The target is a Sel1 repeat family protein.

Target sequence: MEREQFENSASQDLEQQLLNVLNFVTAPINSDAQLPEDNDPQAALKKGLYYLKEQAYPLAAKWFRMAAMSGNNKAQFYLGLLFVKGQGVPQSPFHAMAWLVLAQSQGMEAADAMIEQLKPHLSTKRIKDAHCYAATLYEQIHQLSFIKS

Starting binder sequence: MDILFLLFFGDDPEDIREAISEFVSSLSGDSISEISSALSSVDGDSIDDDFEKFEKLITLLYRIMRRQ

Co-folded model of the target and the binder:
């Protein structure tokens, strides 16, 4: 006897949309993924995203780091995500927090959620230290050193 | 265990799929429409578009969960 539809068509459509969007989290690792190298910093973000989608984490981390150190806030966000689980980098909630805080400060809205989920894994002192480290990274990226310009 | 936590700290695809199903079943019709509209507004199939959808999704999930 049908009293009410428990499986709404809109709910089923949304569930499939979410599965599609999040597929790169659940897809198999692809150790064979490769792209030609080039030196364009904008291409570095795209290379990182390609390797992330293919779950080739060491390559994703390499290219995200290059783009992140050039000031790209999306790359800073994704590099932070890799540190959460230690994908292509050693696992470090501390380094994840630092990169996510930096990305947030430069307008990466998605970092807000990640920072909140990460806070319970760090002491108050470690969170303060991560903000300090983010500031150090900011100085390095923008080259504000008075000692050697 | 919530969907955001499992996305960041989970490593079992079945746990993530279950969390998605539970999350969607808990949403109001308005929230379903809000998320569906945001994802549909990203036009195209490029890798940039795939990750724009992901970024929008994360932002929206956070906002919706804070309303509760």
């Amino acid at each position: 006897m049908e009293r009410e539809q428990f499986e709404n068509s809109a709910s089923q459509d949304l569930e499939q949309q979410l599965l599609n969007v999040l597929n790169f989290v659940t897809a198999p690792i692809n150790s064979d993924a490769q792209l030609p190298e080039d030196n364009d910093p904008q291409a570095a973000l795209k290379k990182g995203l390609y390797y992330l989608k293919e779950q080739a984490y060491p390559l994703a981390a390499k290219w995200f780091r290059m783009a992140a150190m050039s000031g790209n806030n999306k790359a800073q966000f994704y590099l932070g995500l890799l540190f959460v689980k230690g994908q292509g980098v050693p696992q470090s909630p501390f380094h994840a927090m630092a990169w996510l805080v930096l990305a947030q400060s430069q307008g990466m809205e998605a970092a807000d959620a990640m920072i909140e989920q990460l806070k319970p894994h760090l002491s108050t002192k470690r969170i303060k230290d991560a903000h300090c480290y983010a500031a150090t990274l900011y100085e390095q990226i923008h080259q504000l050193s008075f000692i050697k310009s | 265990m919530d969907i955001l936590f499992l996305l960041f700290f989970g490593d079992d695809p079945e746990d993530i799929r279950e969390a998605i199903s539970e999350f969607v079943s808990s949403l109001s019709g308005d929230s379903i429409s809000e998320i569906s509209s945001a994802l549909s507004s990203v036009d195209g199939d490029s890798i940039d578009d795939d990750f724009e959808k992901f970024e929008k999704l994360i932002t929206l999930l956070y906002r919706i969960m804070r309303r509760q």

Every structure and effect reported here rests on a computed prediction of the interface, not on a measurement.

Computed against the starting design, our first incumbent, I20T, S21R and I47E together come out negative for binding. In the binder's second helix, Ile20 lies against target Glu15, Leu18, Leu19 and Leu22, and the smaller threonine keeps only Leu18 and Leu19. In the fourth helix, Glu47 all but abandons the isoleucine's site on target Leu49, Tyr50 and Lys53. Arg21 adds a salt bridge to target Glu15, apparently too little to repay the lost packing.

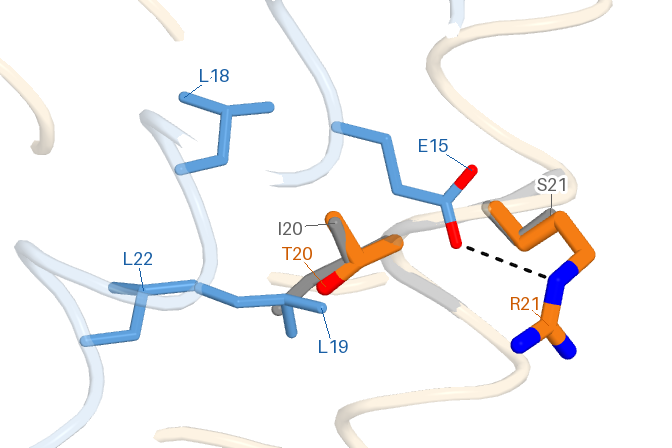
I20T and S21R beside target Glu15, Leu18, Leu19 and Leu22, with old side chains gray, new ones orange and target residues blue. In every panel, a dashed line is a polar contact in that particular model; the text follows the consensus of the predictions, so the two can differ.

Against the incumbent, the variant with L4H, I35M, D48Q and F51V loses heavily on predicted affinity. It cannot be placed reliably on the target, so we have only the old contacts to read. Binder Phe51 sits among target Phe24, Leu49, Leu52, Lys53 and Tyr78, a site valine probably underfills. Binder Asp48 also gives up the charge that pairs with target Lys46, and the other edits alter contacts with target Gln117 and Leu14.

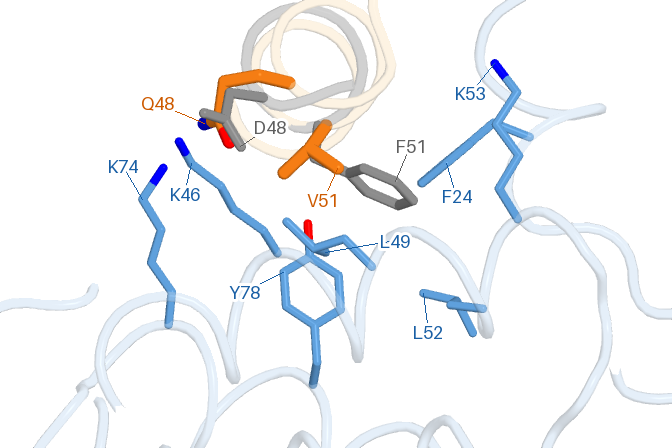
F51V and D48Q with target Phe24, Lys46, Leu49 and Tyr78.

For F8A, I47E and F54R, the predicted verdict is a loss. Binder Phe54 rests on target Leu22, Phe24, Phe77, Tyr78 and Leu81, whereas arginine only grazes Phe24 and Val25. In the binder's first helix, Ala8 keeps target Met114 and trades Gln117 for Leu81, while Glu47 in the fourth finds no lasting partner. Removing two rings from a largely hydrophobic surface is a plausible cost.

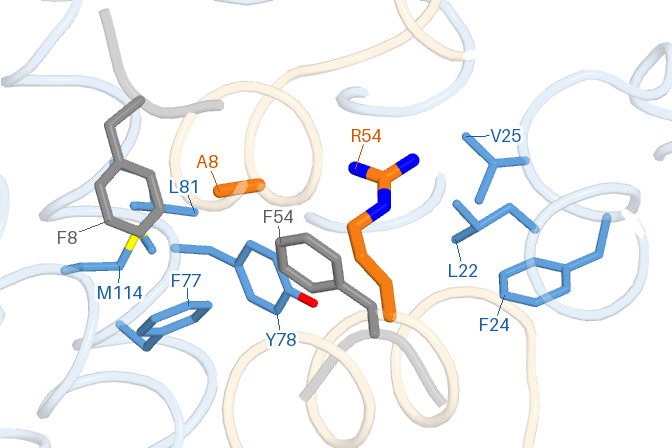
F54R and F8A with target Phe24, Phe77, Tyr78, Leu81 and Met114.

The modeled effect of I16A, I20T and D50M is favorable for binding, and all three pass into a new incumbent. Binder position 50 exchanges a salt bridge with target Lys53 for methionine packing against Val21 and Phe24. Binder Ala16 meets target Leu22 instead of Thr26, and Thr20 holds target Glu15, Leu18 and Leu19. The backbone of binder Phe8 also gains a hydrogen bond to target Lys85. Burying nonpolar surface may be worth more than the ion pair, though the edits cannot be separated.

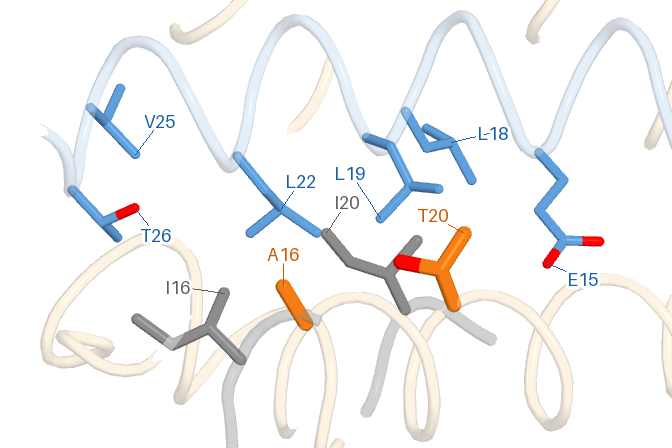
I20T and I16A with target Glu15, Leu18, Leu19, Leu22 and Thr26.

What is modeled next is A16G, I47V and F51K, and the set appears to impair binding severely. No dependable complex emerges. Lysine would bring a charge to where binder Phe51 meets target Phe24, Leu49, Leu52 and Tyr78. Glycine removes the methyl group touching target Leu22 and may loosen the second helix, while valine shortens a side chain that reaches target Ala33, Leu49 and Lys53.

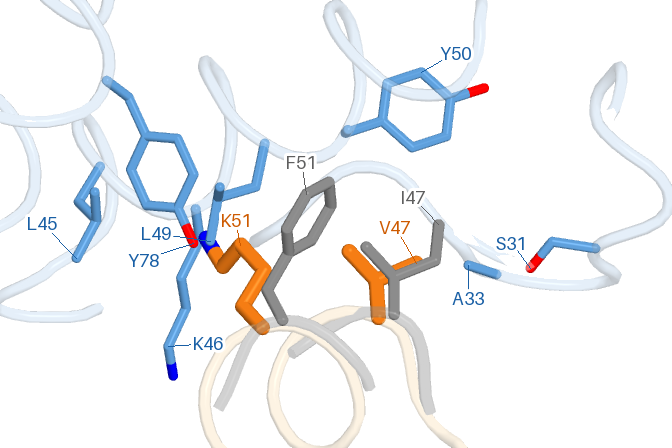
F51K and I47V laid onto the earlier design's pose, near target Ala33, Leu49, Tyr50 and Tyr78.

Computed against the incumbent, L7M, F9Y and I35L are strongly negative for binding. Binder Leu35 still meets target Leu14, so suspicion falls on the first helix. There Met7 leaves target Leu22 and only brushes Lys85, and Tyr9 loses the phenylalanine's hold on target Val84 and Met114, perhaps because a hydroxyl suits that nonpolar patch poorly. Binder Phe8 loses its backbone hydrogen bond too.

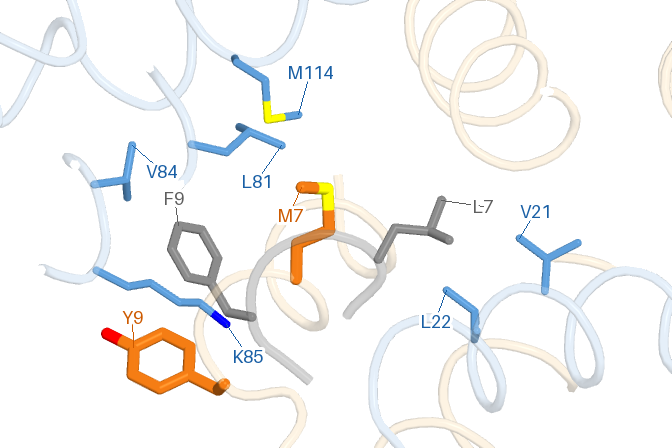
F9Y and L7M with target Leu22, Val84, Lys85 and Met114.

Against the incumbent, the L6A, D11A and R66K variant wins on predicted affinity and takes its place. In the loop after the binder's first helix, Asp11 only skims target Thr26, whereas Ala11 makes a backbone hydrogen bond to it. Binder Ala6 stays at the fringe of target Leu22, and neither residue at 66 has a steady contact. Trimming side chains at the rim may let the backbone settle closer.

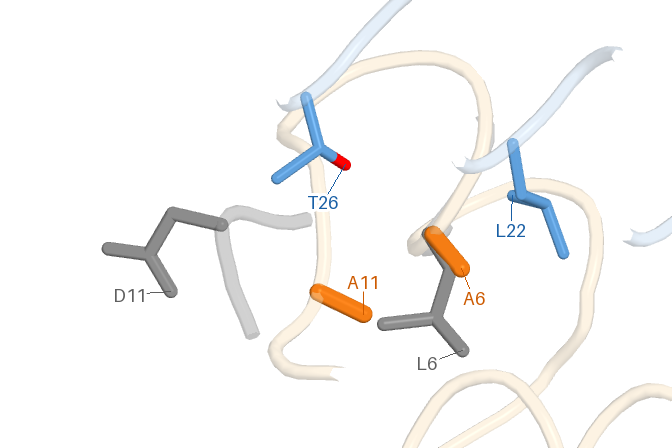
L6A and D11A beside target Leu22 and Thr26.

For L7Y, T20V and I47V, the predicted verdict is a large loss. Binder Tyr7 keeps target Leu22 and adds Thr26 and a hydrogen bond to Asn23, and binder Val20 keeps the threonine's partners. Val47 drops target Ala33 and Leu49 but picks up Phe24. Binder Phe8 and Phe9 both lose contacts with target Lys85, hinting at a displaced first helix, but the contacts hardly explain so large a fall.

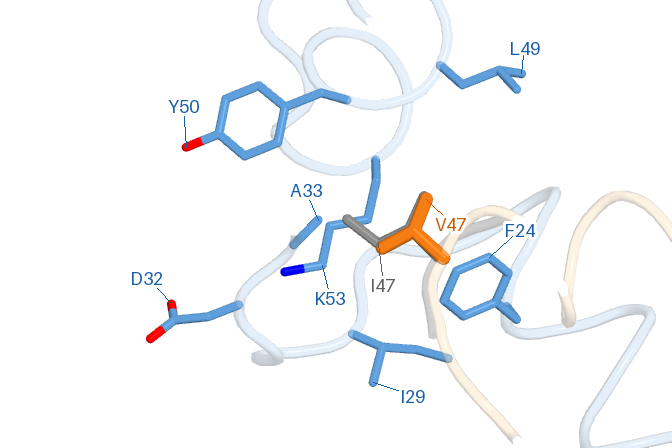
I47V with target Phe24, Ala33, Leu49 and Lys53.

The modeled effect of A16L, R17L, M50F and F51W is very unfavorable for binding. Locally little looks amiss: the new leucines lie on target Leu22 and Leu19, and binder Trp51 keeps the old ring's partners and adds target Val25. However, binder Phe50 lets go of target Val21, and the backbone hydrogen bonds to target Lys85 and Thr26 both disappear. The added bulk may shift how the whole binder seats.

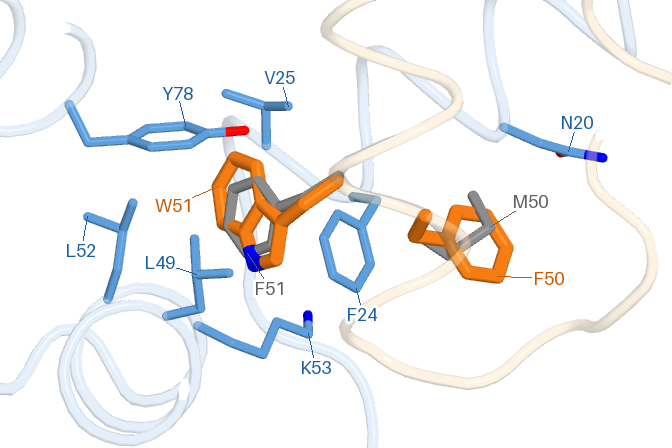
F51W and M50F with target Phe24, Val25, Leu49, Leu52 and Tyr78.

Here the modeled edits are A6L, F23H and L39Y, and they appear to weaken binding greatly, leaving no trustworthy arrangement of the two chains. In the incumbent, Ala6 and Phe23 make only glancing contacts, and Leu39 in the third helix leans on target Gln17. Tyrosine could crowd that spot, or histidine could disturb the binder's own packing, but these modest contacts do not settle the cause.

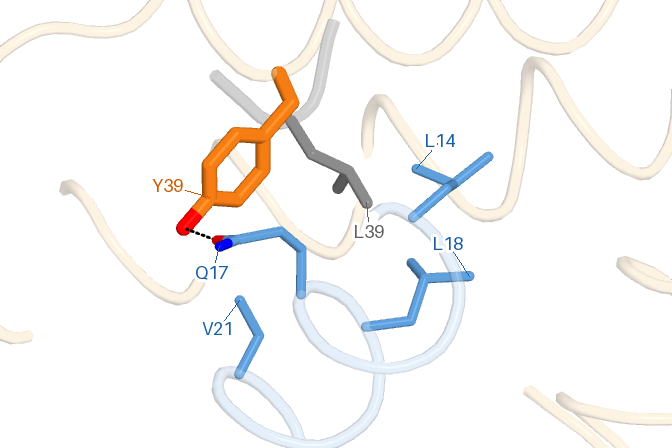
L39Y with target Leu14, Gln17, Leu18 and Val21.

Computed against the incumbent, L39I, K53R and I58L are negative for binding. Binder Ile39 adds target Val21, Arg53 skims that residue as the lysine does, and Leu58 extends from target Ala110 to Phe77 and Ala113. Meanwhile binder Phe8 loses target Ala113 and its hydrogen bond to Lys85. Leu58 may be competing with Phe8 for the same surface, so that its new contacts come at a neighbor's expense.

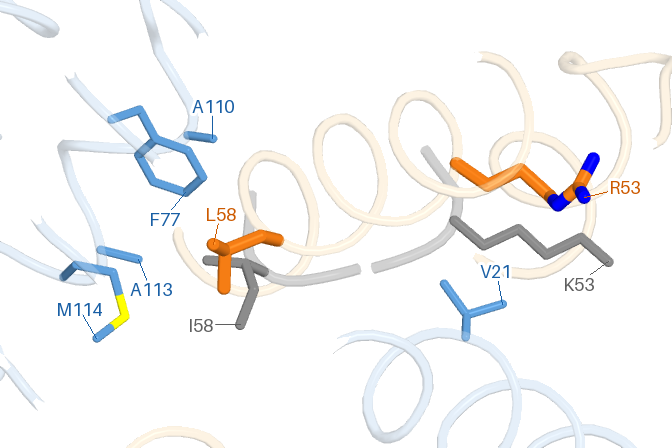
I58L and K53R with target Val21, Phe77, Ala110 and Ala113.

Against the incumbent, the variant with F5D, I47E, F54R and Y62H wins on predicted affinity, and all four edits are carried forward. Binder Glu47 leaves target Ala33, Leu49 and Lys53 to hydrogen-bond with the backbone of Asn30, in a loop where a carboxylate can find a free amide. Binder Arg54 retains only target Val25, His62 keeps target Asp112 and Ala113 but not Glu116, and Asp5 remains marginal.

I47E and F54R also appear in the losing variant with F8A. This time binder Phe8 is present and covers target Phe77 and Leu81, which may make the ring at 54 dispensable, although the two backgrounds differ in other ways too.

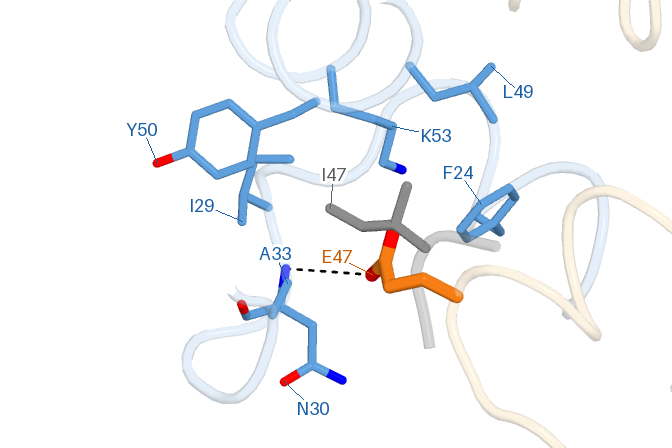
I47E with target Asn30, Ala33, Leu49 and Lys53.

For F8Y, A11L and F51K, the predicted verdict is a large loss, with no reliable docking. Binder Phe8 is surrounded by target Phe77, Leu81, Ala113 and Met114, whose side chains offer a hydroxyl little to bond with. Binder Ala11 only grazes target Thr26. Lysine again replaces the ring lying against target Phe24 and Tyr78, so both aromatic sites may be compromised at once.

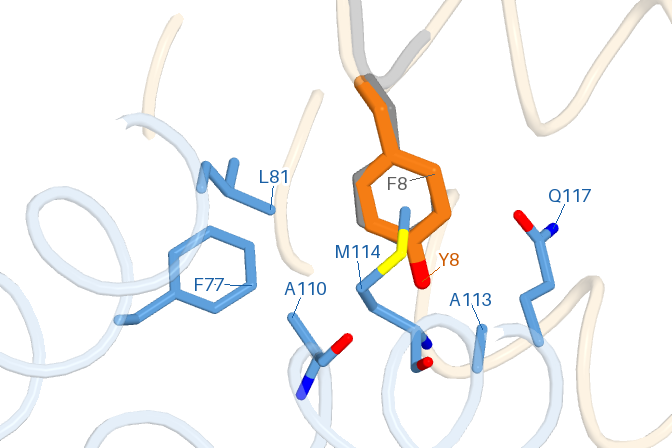
F8Y laid onto the earlier design's pose, among target Phe77, Leu81, Ala113 and Met114.

The modeled effect of I35L, F51A and L57E is strongly unfavorable for binding, and the binder's position is again uncertain. Alanine would vacate most of the space between target Phe24, Leu49, Lys53 and Tyr78. Glutamate would put a charge where binder Leu57 covers target Leu18 and Val21. Either seems costly, and the subtler change in branching beside target Leu14 cannot be cleared.

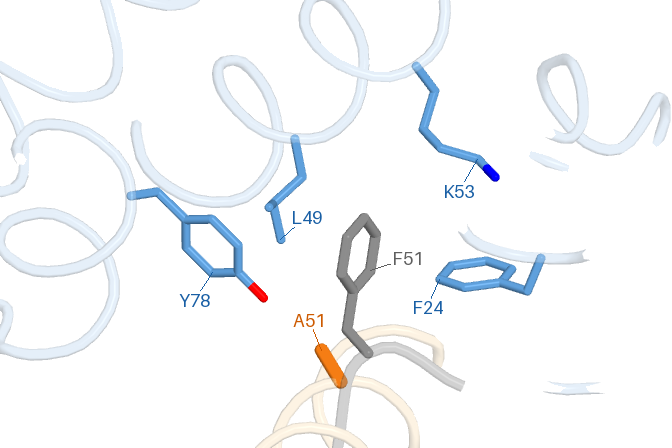
F51A laid onto the earlier design's pose, among target Phe24, Leu49, Lys53 and Tyr78.

What is modeled in this case is L7R, S21T and K53M, which together appear to impair binding badly. There is no credible complex to inspect. In the incumbent, Leu7 sits on target Leu22, Lys53 lies along target Val21, and Ser21 just reaches target Glu15. Methionine should be able to mimic the lysine's aliphatic stem, so a charge at binder position 7 is the likelier problem.

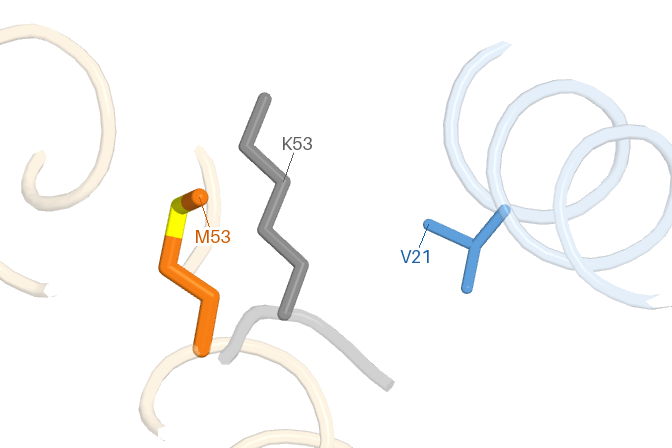
K53M laid onto the earlier design's pose, beside target Val21.

Computed against the incumbent, F8L, S21R and K66Y are negative for binding. Binder Leu8 keeps target Leu81 but no longer reaches Phe77, Ala113 or Met114, and Tyr66 loses the lysine's faint touch on target Glu116. Binder Arg21 again forms a salt bridge with target Glu15, and again this seems not to offset lost hydrophobic packing.

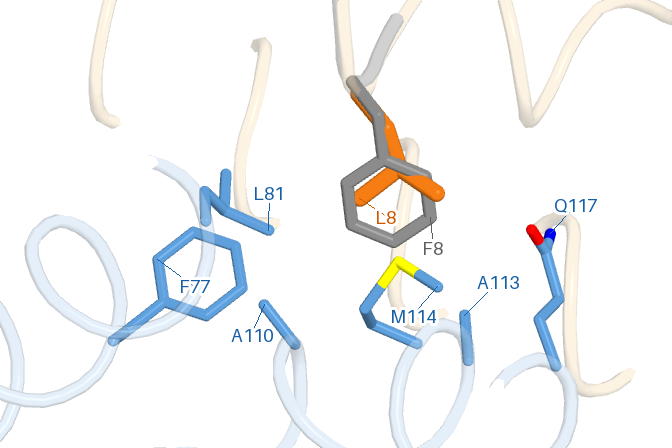
F8L with target Phe77, Leu81, Ala113 and Met114.

The best design overall carries F5D, L6A, D11A, I16A, I20T, I47E, D50M, F54R, Y62H and R66K. Its interface is modeled with confidence, and it is predicted to bind far better than the start.

Final binder sequence: MDILDALFFGADPEDAREATSEFVSSLSGDSISEISSALSSVDGDSEDDMFEKREKLITLLHRIMKRQ

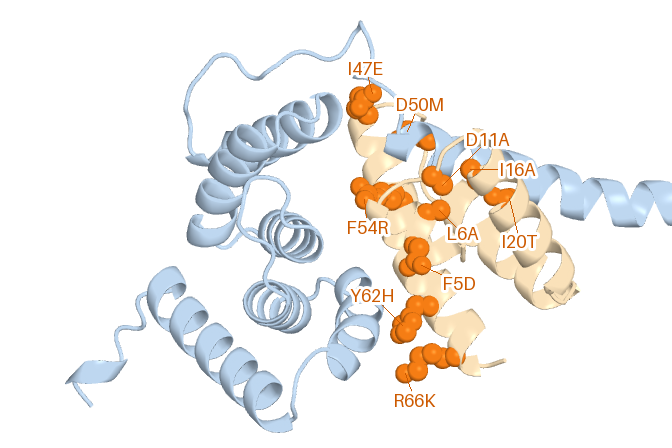
The final complex, with the target pale blue, the binder pale orange and side chains that differ from the start as orange spheres.

The predictions favor a binder anchored by two phenylalanines: Phe51 against target Phe24, Leu49 and Tyr78, and Phe8 against target Phe77, Leu81, Ala113 and Met114. Every variant that replaces either one loses, as do those replacing binder Leu7, Phe9, Ile35 or Leu57, which cover nonpolar surface around target Leu22, Val84, Leu14 and Leu18 respectively. Since edits always come in groups, these assignments remain inferences.

Around that core, the favored binder has small residues at 6, 11 and 16, threonine at 20, and a flexible nonpolar side chain at 50, over target Val21 and Phe24. Its acids have defined partners: Glu47 with the backbone of target Asn30, Asp48 with target Lys46, and the unedited Glu55 with target Lys74 and Tyr78. The predictions argue against shrinking, enlarging or adding polarity to the anchors, and against accepting a new salt bridge or extra bulk at the price of the first helix's fit near target Leu81, Val84 and Met114.